# Fitting a minibinder sheet to a FeoA-like domain

The site on this gammaproteobacterial ferrous iron transporter FeoA-like domain-containing protein poses a problem of mixed chemistry. Nonpolar helical residues and a loop phenylalanine share the surface with glycines, which offer only backbone, and glutamates, which are costly to take out of water. A binder has to cover the greasy parts while accommodating the charges.

Target sequence: MSINGKTLASLKRGQKGVIAAVDASDPQVQRLMVLGLVEGAEVELAGCAIGGDPLEFRLFGTGISLRQEQARHFSVSAHEFGD

Starting minibinder, 94 residues: SLKKALKIAEEIVKFAIKKGIIKPDYVEIRKNEKFYVIIGENPDKGTALVIVVLPEKIKITLLGKKIRKKVVEELEKEVEKYRKLIKISFKYLN

Structure prediction before any mutation:
Amino acid sequence: MSINGKTLASLKRGQKGVIAAVDASDPQVQRLMVLGLVEGAEVELAGCAIGGDPLEFRLFGTGISLRQEQARHFSVSAHEFGD
Amino acid sequence: SLKKALKIAEEIVKFAIKKGIIKPDYVEIRKNEKFYVIIGENPDKGTALVIVVLPEKIKITLLGKKIRKKVVEELEKEVEKYRKLIKISFKYLN
């Protein structure tokens, strides 16, 4: 359930997104939810590794690395693409 | 308010501990200036309870394949007590 097709993988460097929905059909994604990647959490894209993958996010000041295919399971609100 | 929401979330966490849904040694609270996240686990059962605490709402996600239906219903009933005080969403993913 991606609002306007936007996910954590759609953020640009320095952008924040509030998770609006999670595709939790994959057990790997459920394990990421235990780290706090759930509806309502605000996450920032801090950067990416050399080669563009994995992506480096910040949640509560803590870095979390997601590959782009993982990040696509986390829908974000489109109006949260501000600073 | 965030203080009110946090107090309610703490009561829900205490109830979840009492029912064995999560263990007290596996509860973690994280925060920033905007919101709290409480993460509770029971590793023996593969269960997790993740609560996002916002000033005007609480979002609860319960994860686990081994949680008995009666226990989930008991948690849902406890959560319902607080809906008159704050907006709450509850999701159980198994």

Every structure and outcome here reflects a computed view of the interface, with no laboratory measurement behind it. Each design is compared with the parent, meaning the best design so far. Residues belong to the binder unless assigned to the target.

## Design 1: Leu63Asn

Modeling suggests that Leu63Asn costs the binder much of its affinity. In the parent, Leu63 on strand 4 rests against the target's helical Met33, whereas the variant cannot be placed reliably. An amide is probably a poor partner for methionine, since it would shed water without gaining good hydrogen bonds.

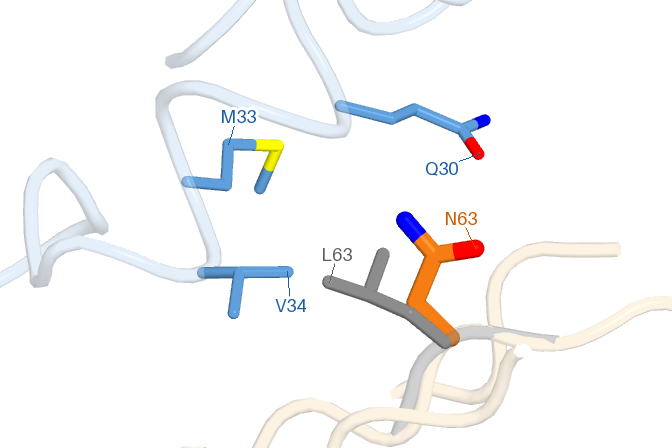
Leu63Asn superposed on the parent's pose, with the old side chain gray, the new one orange, and target Gln30, Met33 and Val34 blue. Only one of the repeated predictions is pictured each time, with dashes for its possible hydrogen bonds; some don't hold up in repeat predictions, and the text doesn't count them.

## Design 2: Lys31Ile

With Lys31Ile, interaction with the target is predicted to be disfavored. Lys31 on strand 1 only grazes the target's Phe60, yet the variant has no dependable binding mode. So marginal a contact does not explain the loss.

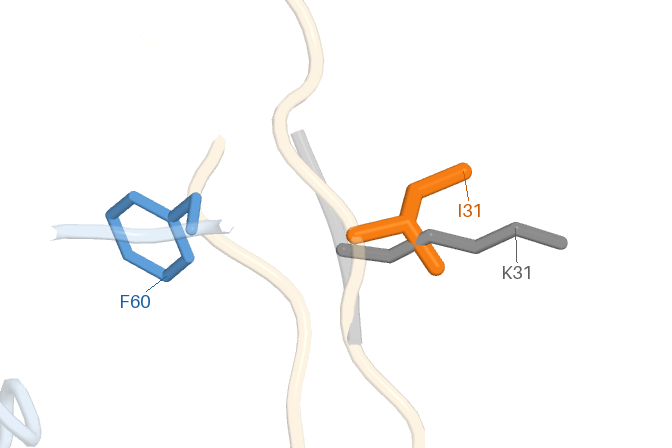
Lys31Ile beside target Phe60.

## Design 3: Ile17Glu, Asn32Gly and Val37Arg

Against the parent, the variant with Ile17Glu, Asn32Gly and Val37Arg ranks lower for predicted binding. Ile17 in helix 1 has no persistent target contact, while Asn32 on strand 1 and Val37 on strand 2 both meet the target's Phe60. Burying arginine's charge there may be costly, but the new geometry is uncertain and the effects cannot be separated.

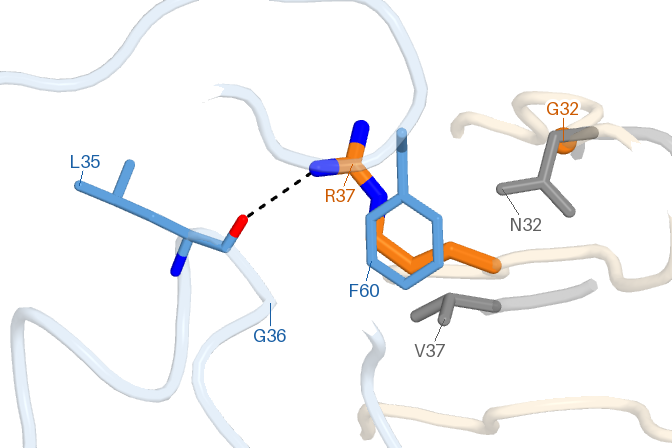
Val37Arg and Asn32Gly with target Leu35, Gly36 and Phe60.

## Design 4: Lys34Ala

When Lys34Ala is modeled, the complex is destabilized. Lys34 sits in a loop and forms a salt bridge with the target's Glu42, although it also approaches the target's Lys16. Alanine removes both attraction and repulsion and leaves the docking uncertain, suggesting that the attraction matters more.

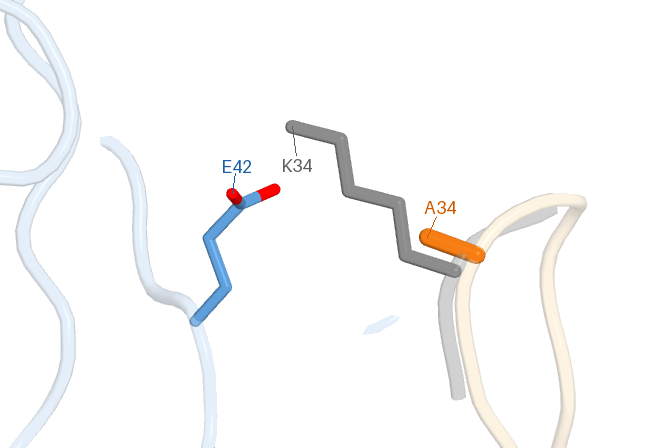
Lys34Ala near target Glu42.

## Design 5: Ile39Phe

Ile39Phe is predicted to be strongly detrimental to binding. Ile39 on strand 2 lies against the target's Val34, and no convincing complex emerges with phenylalanine. Both side chains are hydrophobic, so shape is the likely problem: a rigid ring may not fit between the binder's sheet and the target's helix.

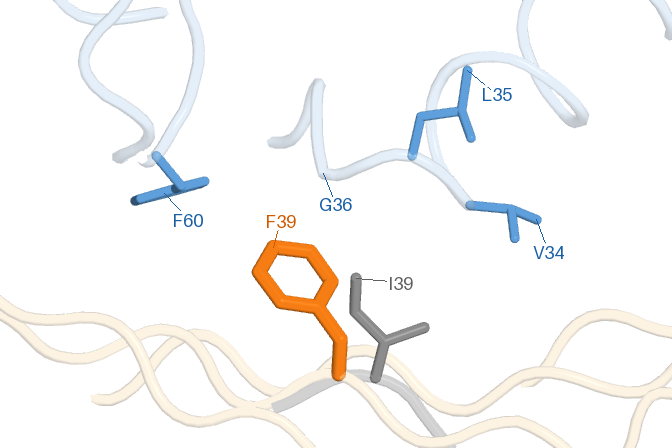
Ile39Phe with target Val34, Leu35, Gly36 and Phe60.

## Design 6: Arg30Val

Modeling suggests that Arg30Val sharply lowers affinity. Arg30 extends from strand 1 to the target's Phe60, and arginine suits an aromatic partner, offering both a long aliphatic stem and a flat cation. Valine probably lacks the reach, though the variant's placement is too doubtful to show this.

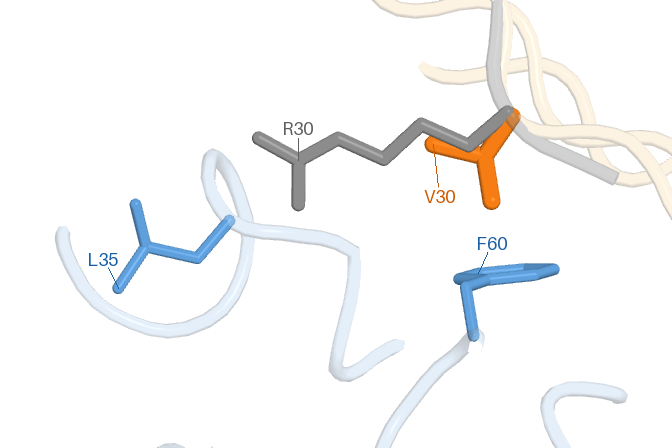
Arg30Val superposed on the parent's pose, with target Leu35 and Phe60.

## Design 7: Lys59Phe

With Lys59Phe, binding is predicted to be strongly favored. Lys59 on strand 4 leans on the target's Glu39 without forming a salt bridge, a job done by Lys91. Phe59 keeps that contact and also covers the target's Gly40, whose exposed backbone plausibly suits a flat ring.

Nearby, Val52 takes over from Phe35 at the target's Ala41, and Thr61 reaches the target's Val38. This design becomes the parent.

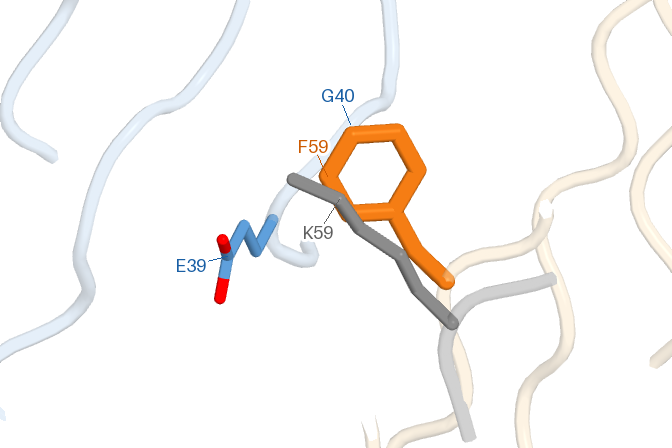
Lys59Phe with target Glu39 and Gly40.

## Design 8: Val37Met

Compared with the new parent, Val37Met ranks higher for predicted binding. Methionine retains valine's contact with the target's Phe60 and extends to the target's Gly36, probably because a longer, flexible chain can fill the space there.

Ser89 gains a hydrogen bond to the target's Glu39, Lys34 settles against the target's Glu42, and Phe35 reclaims the target's Ala41 from Val52. Met37 is carried forward.

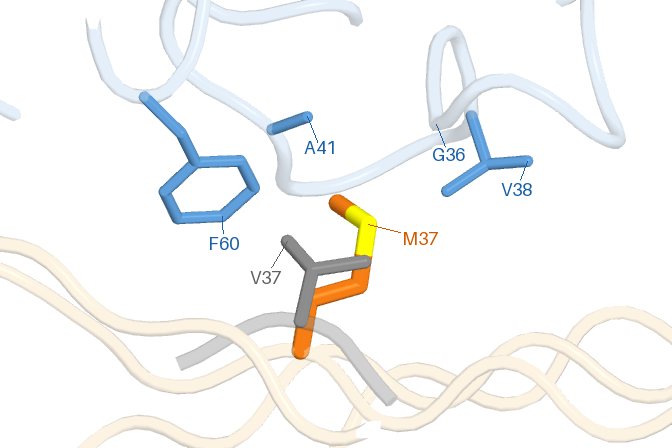
Val37Met among target Gly36, Val38, Ala41 and Phe60.

## Design 9: Asn94Met

When Asn94Met is modeled, the complex is about as stable as before. The C-terminal residue goes from brushing the target's Gln30 to hydrogen bonding with it through the backbone. Such a bond needs no particular side chain and may be worth little at a chain end. The parent keeps Asn94.

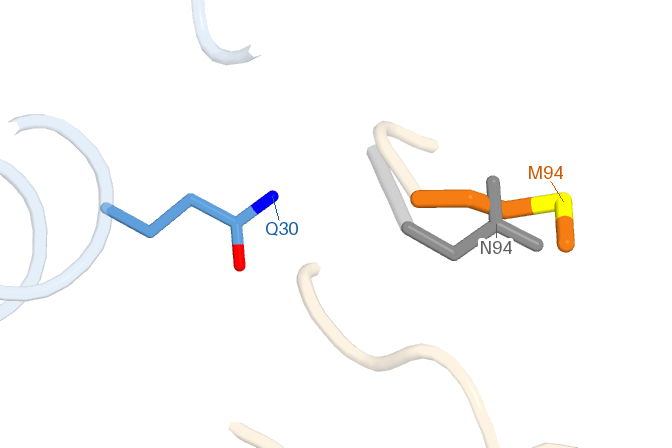
Asn94Met next to target Gln30.

## Design 10: Val50Lys, Leu63Val and Ser89Asn

Together, Val50Lys, Leu63Val and Ser89Asn are predicted to be very damaging to binding. In the parent these positions engage the target's Val38, Met33 and Glu39, respectively, but the variant has no trustworthy orientation. Charge on the nonpolar face of strand 3 and reduced reach at position 63 are both plausible causes, though neither is tested alone.

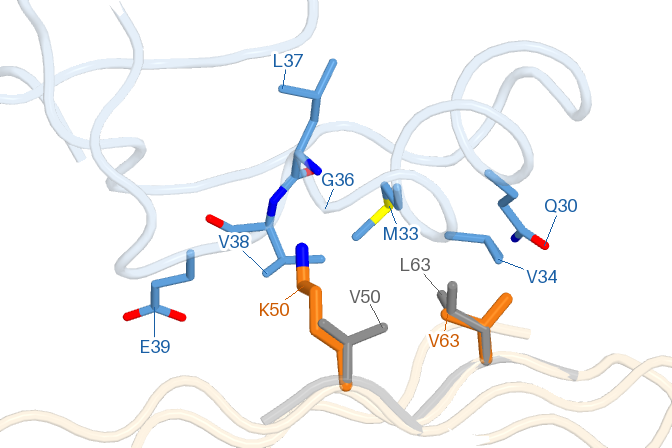
Val50Lys and Leu63Val superposed on the parent's pose, with target residues including Met33, Val34 and Val38.

## Design 11: Asn32Ile, Phe59His and Ser89His

Modeling suggests that with Asn32Ile, Phe59His and Ser89His the binder loses a great deal of affinity. Ile32 still meets the target's Phe60, and His59 still covers the target's Glu39 and Gly40. However, His89 on strand 5 lacks serine's hydrogen bond, Arg30 leaves the target's Phe60, and Lys34 loosens against the target's Glu42. A more polar ring at position 59 may contribute, but the blame cannot be apportioned.

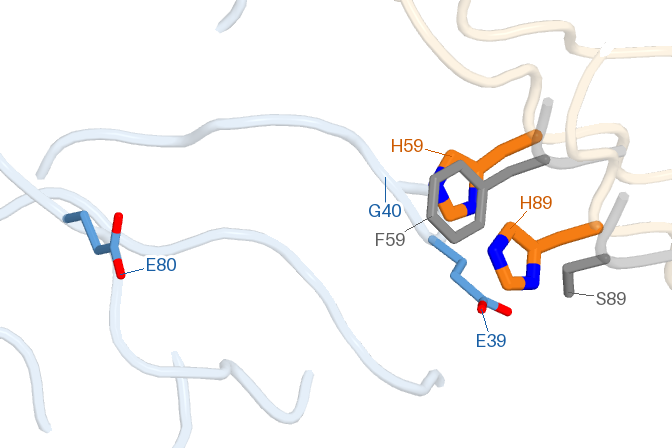
Phe59His and Ser89His with target Glu39, Gly40 and Glu80.

## Design 12: Met37Leu

With Met37Leu, the interaction is expected to be disfavored. Leucine reaches the same target residues, Gly36 and Phe60, but the neighboring changes that accompanied methionine are reversed, including the Ser89 hydrogen bond. New contacts from Arg30 and Ile39 to the target's Leu35 apparently do not compensate. The branched side chain may seat the sheet differently, and Met37 stays.

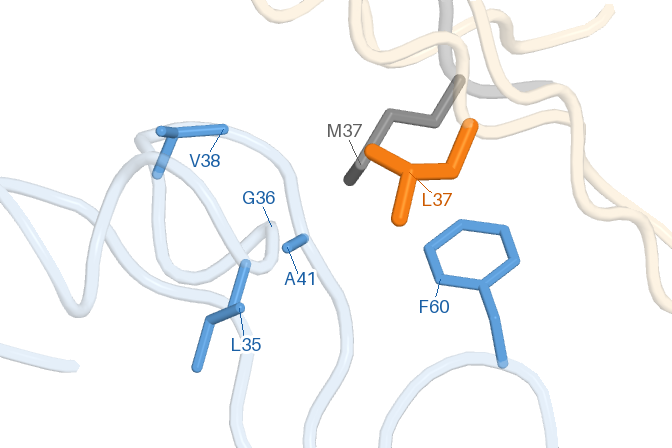
Met37Leu with target residues including Leu35, Gly36 and Phe60.

## Design 13: Phe35Asp

Set against the parent, Phe35Asp ranks about equally for predicted binding. Phe35 on strand 2 touches the target's Ala41, Glu42 and Phe60, and aspartate keeps only the last. The Ser89 hydrogen bond also goes, but Val52 covers the target's Ala41 and Arg30 bonds to the backbone of the target's Leu35. These gains may make the ring dispensable. The parent is unchanged.

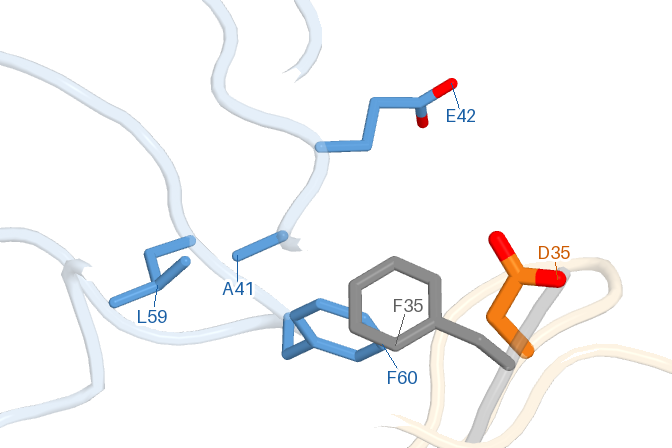
Phe35Asp with target Ala41, Glu42, Leu59 and Phe60.

## Design 14: Phe35Gly, Ile39Leu and Leu63Phe

When Phe35Gly, Ile39Leu and Leu63Phe are modeled together, the complex is stabilized. Phe63 spans the target's Met33, Val34 and Val38, where leucine reached only the methionine. Leu39 sits against the target's Leu35, which Ile39 merely skimmed, while Gly35 makes almost no contact.

Arg30 gains the target's Thr62 and Leu35 backbone, Val50 replaces Glu41 against the target's Val34, and Ser89 loses its hydrogen bond. Fuller coverage of the nonpolar patch is a reasonable explanation, although no single substitution can take the credit. All three pass into the parent.

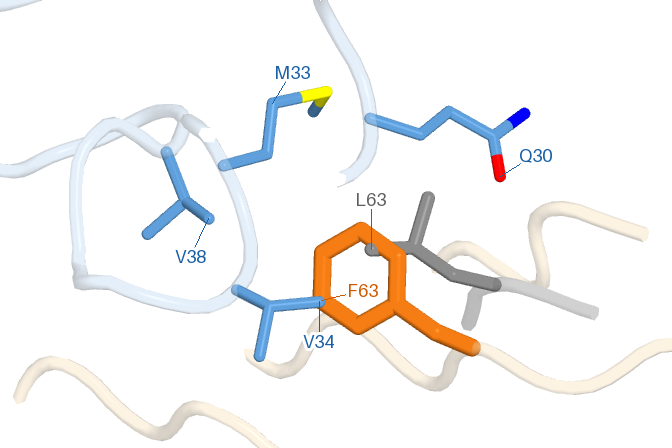
Leu63Phe with target Gln30, Met33, Val34 and Val38.

## Design 15: Asn32Gly

Modeling suggests that with Asn32Gly the binder roughly retains its affinity. Glycine gives up most of asparagine's contact with the target's Phe60, so that contact seems to contribute little in this background. The substitution is not carried forward.

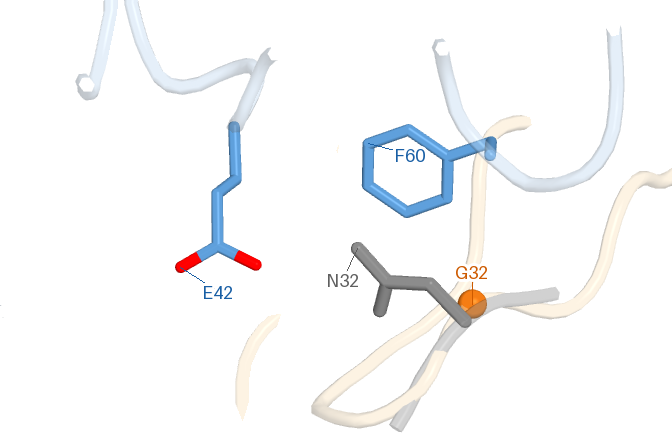
Asn32Gly near target Glu42 and Phe60.

## Design 16: Asn32His

With Asn32His, binding is predicted to be disfavored. Histidine stays against the target's Phe60 and adds a hydrogen bond to the target's Glu42, but Lys34 no longer lies snugly against that glutamate. The two side chains may compete, in which case the extra bond comes at a neighbor's expense.

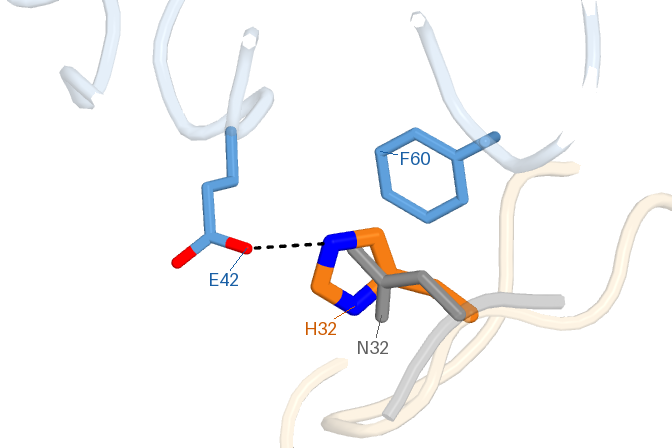
Asn32His with target Glu42 and Phe60.

## Design 17: Lys31Ile, Asn32Phe and Glu41Asn

Relative to the parent, the combination of Lys31Ile, Asn32Phe and Glu41Asn ranks far lower for predicted binding. Positions 31 and 41 lose their glancing contacts, while Phe32 remains on the target's Phe60. Arg30 loses its close fit with the target's Thr62, as does Lys34 with the target's Glu42. Bulk at position 32 may disturb these neighbors, but Lys31Ile is also unfavorable alone in design 2.

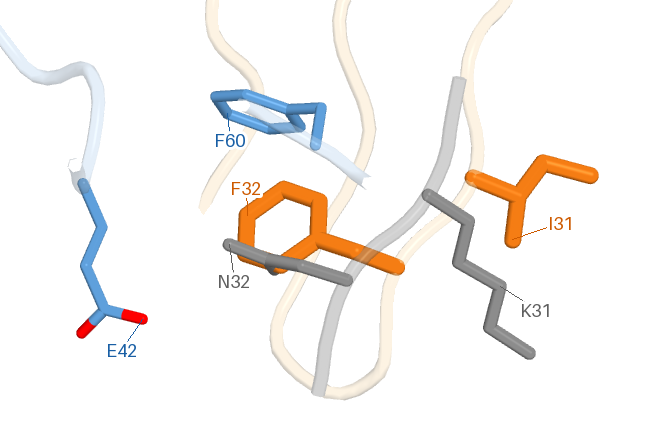
Asn32Phe and Lys31Ile with target Glu42 and Phe60.

## Design 18: Phe59Tyr

Phe59Tyr is predicted to be about neutral for binding. Tyrosine covers the target's Glu39 and Gly40 just as phenylalanine does, suggesting that the six-membered ring does the work and the hydroxyl is simply tolerated. Phe59 remains.

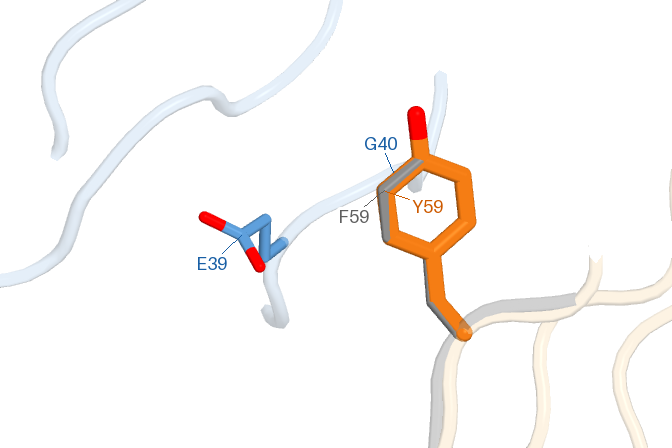
Phe59Tyr beside target Glu39 and Gly40.

## Design 19: Arg30Lys, Thr61Tyr and Phe63Leu

Modeling suggests that Arg30Lys, Thr61Tyr and Phe63Leu together reduce affinity. Lys30 preserves the contacts with the target's Phe60 and Thr62 but loses the hydrogen bond to the target's Leu35 backbone, and Leu63 only skims the target's helix. Tyr61 on strand 4 spreads from the target's Val38 to its Met33 and Glu39, hydrogen bonding to the glutamate. The losses may outweigh that gain, or tyrosine may itself crowd position 63.

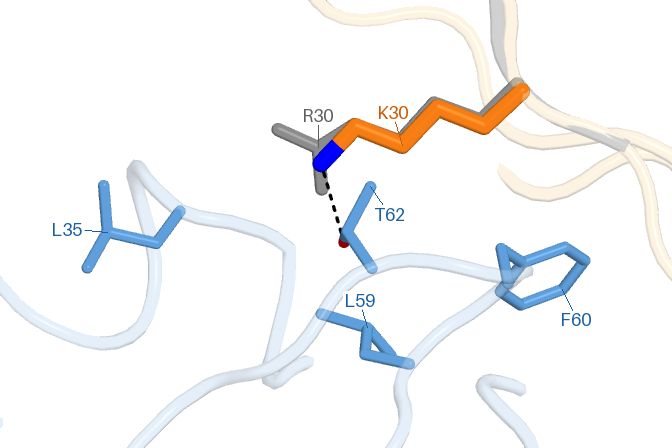
Arg30Lys with target Leu35, Leu59, Phe60 and Thr62.

## What this target wants from a binder

Design 14 is the best overall, with a confidently modeled interface and predicted binding far above that of the start. It carries Phe35Gly, Val37Met, Ile39Leu, Lys59Phe and Leu63Phe.

Final sequence: SLKKALKIAEEIVKFAIKKGIIKPDYVEIRKNEKGYMILGENPDKGTALVIVVLPEKIFITLFGKKIRKKVVEELEKEVEKYRKLIKISFKYLN

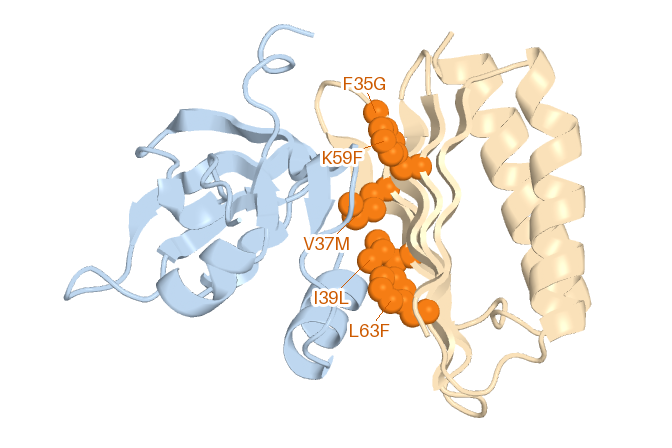
The final complex, with the target pale blue, the binder pale orange, and side chains that differ from the start shown as orange spheres.

The predictions favor a largely nonpolar sheet face with carefully matched shapes. The clearest preferences are phenylalanine or tyrosine at binder position 59, over the target's Glu39 and Gly40, and flexible methionine at 37, between the target's Gly36 and Phe60. Leu39, Ala48, Val50, Thr61, Phe63 and Leu93 cover the target's helix and its adjacent Val38, although the case for Leu39 and Phe63 rests on combined substitutions.

Around that face, the models favor Arg30 against the target's Phe60, with hydrogen bonds to the target's Thr62 and Leu35 backbone, and Lys34 paired with the target's Glu42. Lys91 pairs with the target's Glu39 but is never varied. Binder positions 35 and 94 appear tolerant.

The predictions argue against a small polar residue at binder position 63, phenylalanine at 39, a short side chain at 30 and isoleucine at 31. Bulk at 32 also looks unfavorable, as does positive charge at 37 or 50, though the evidence on those charges comes only from combinations.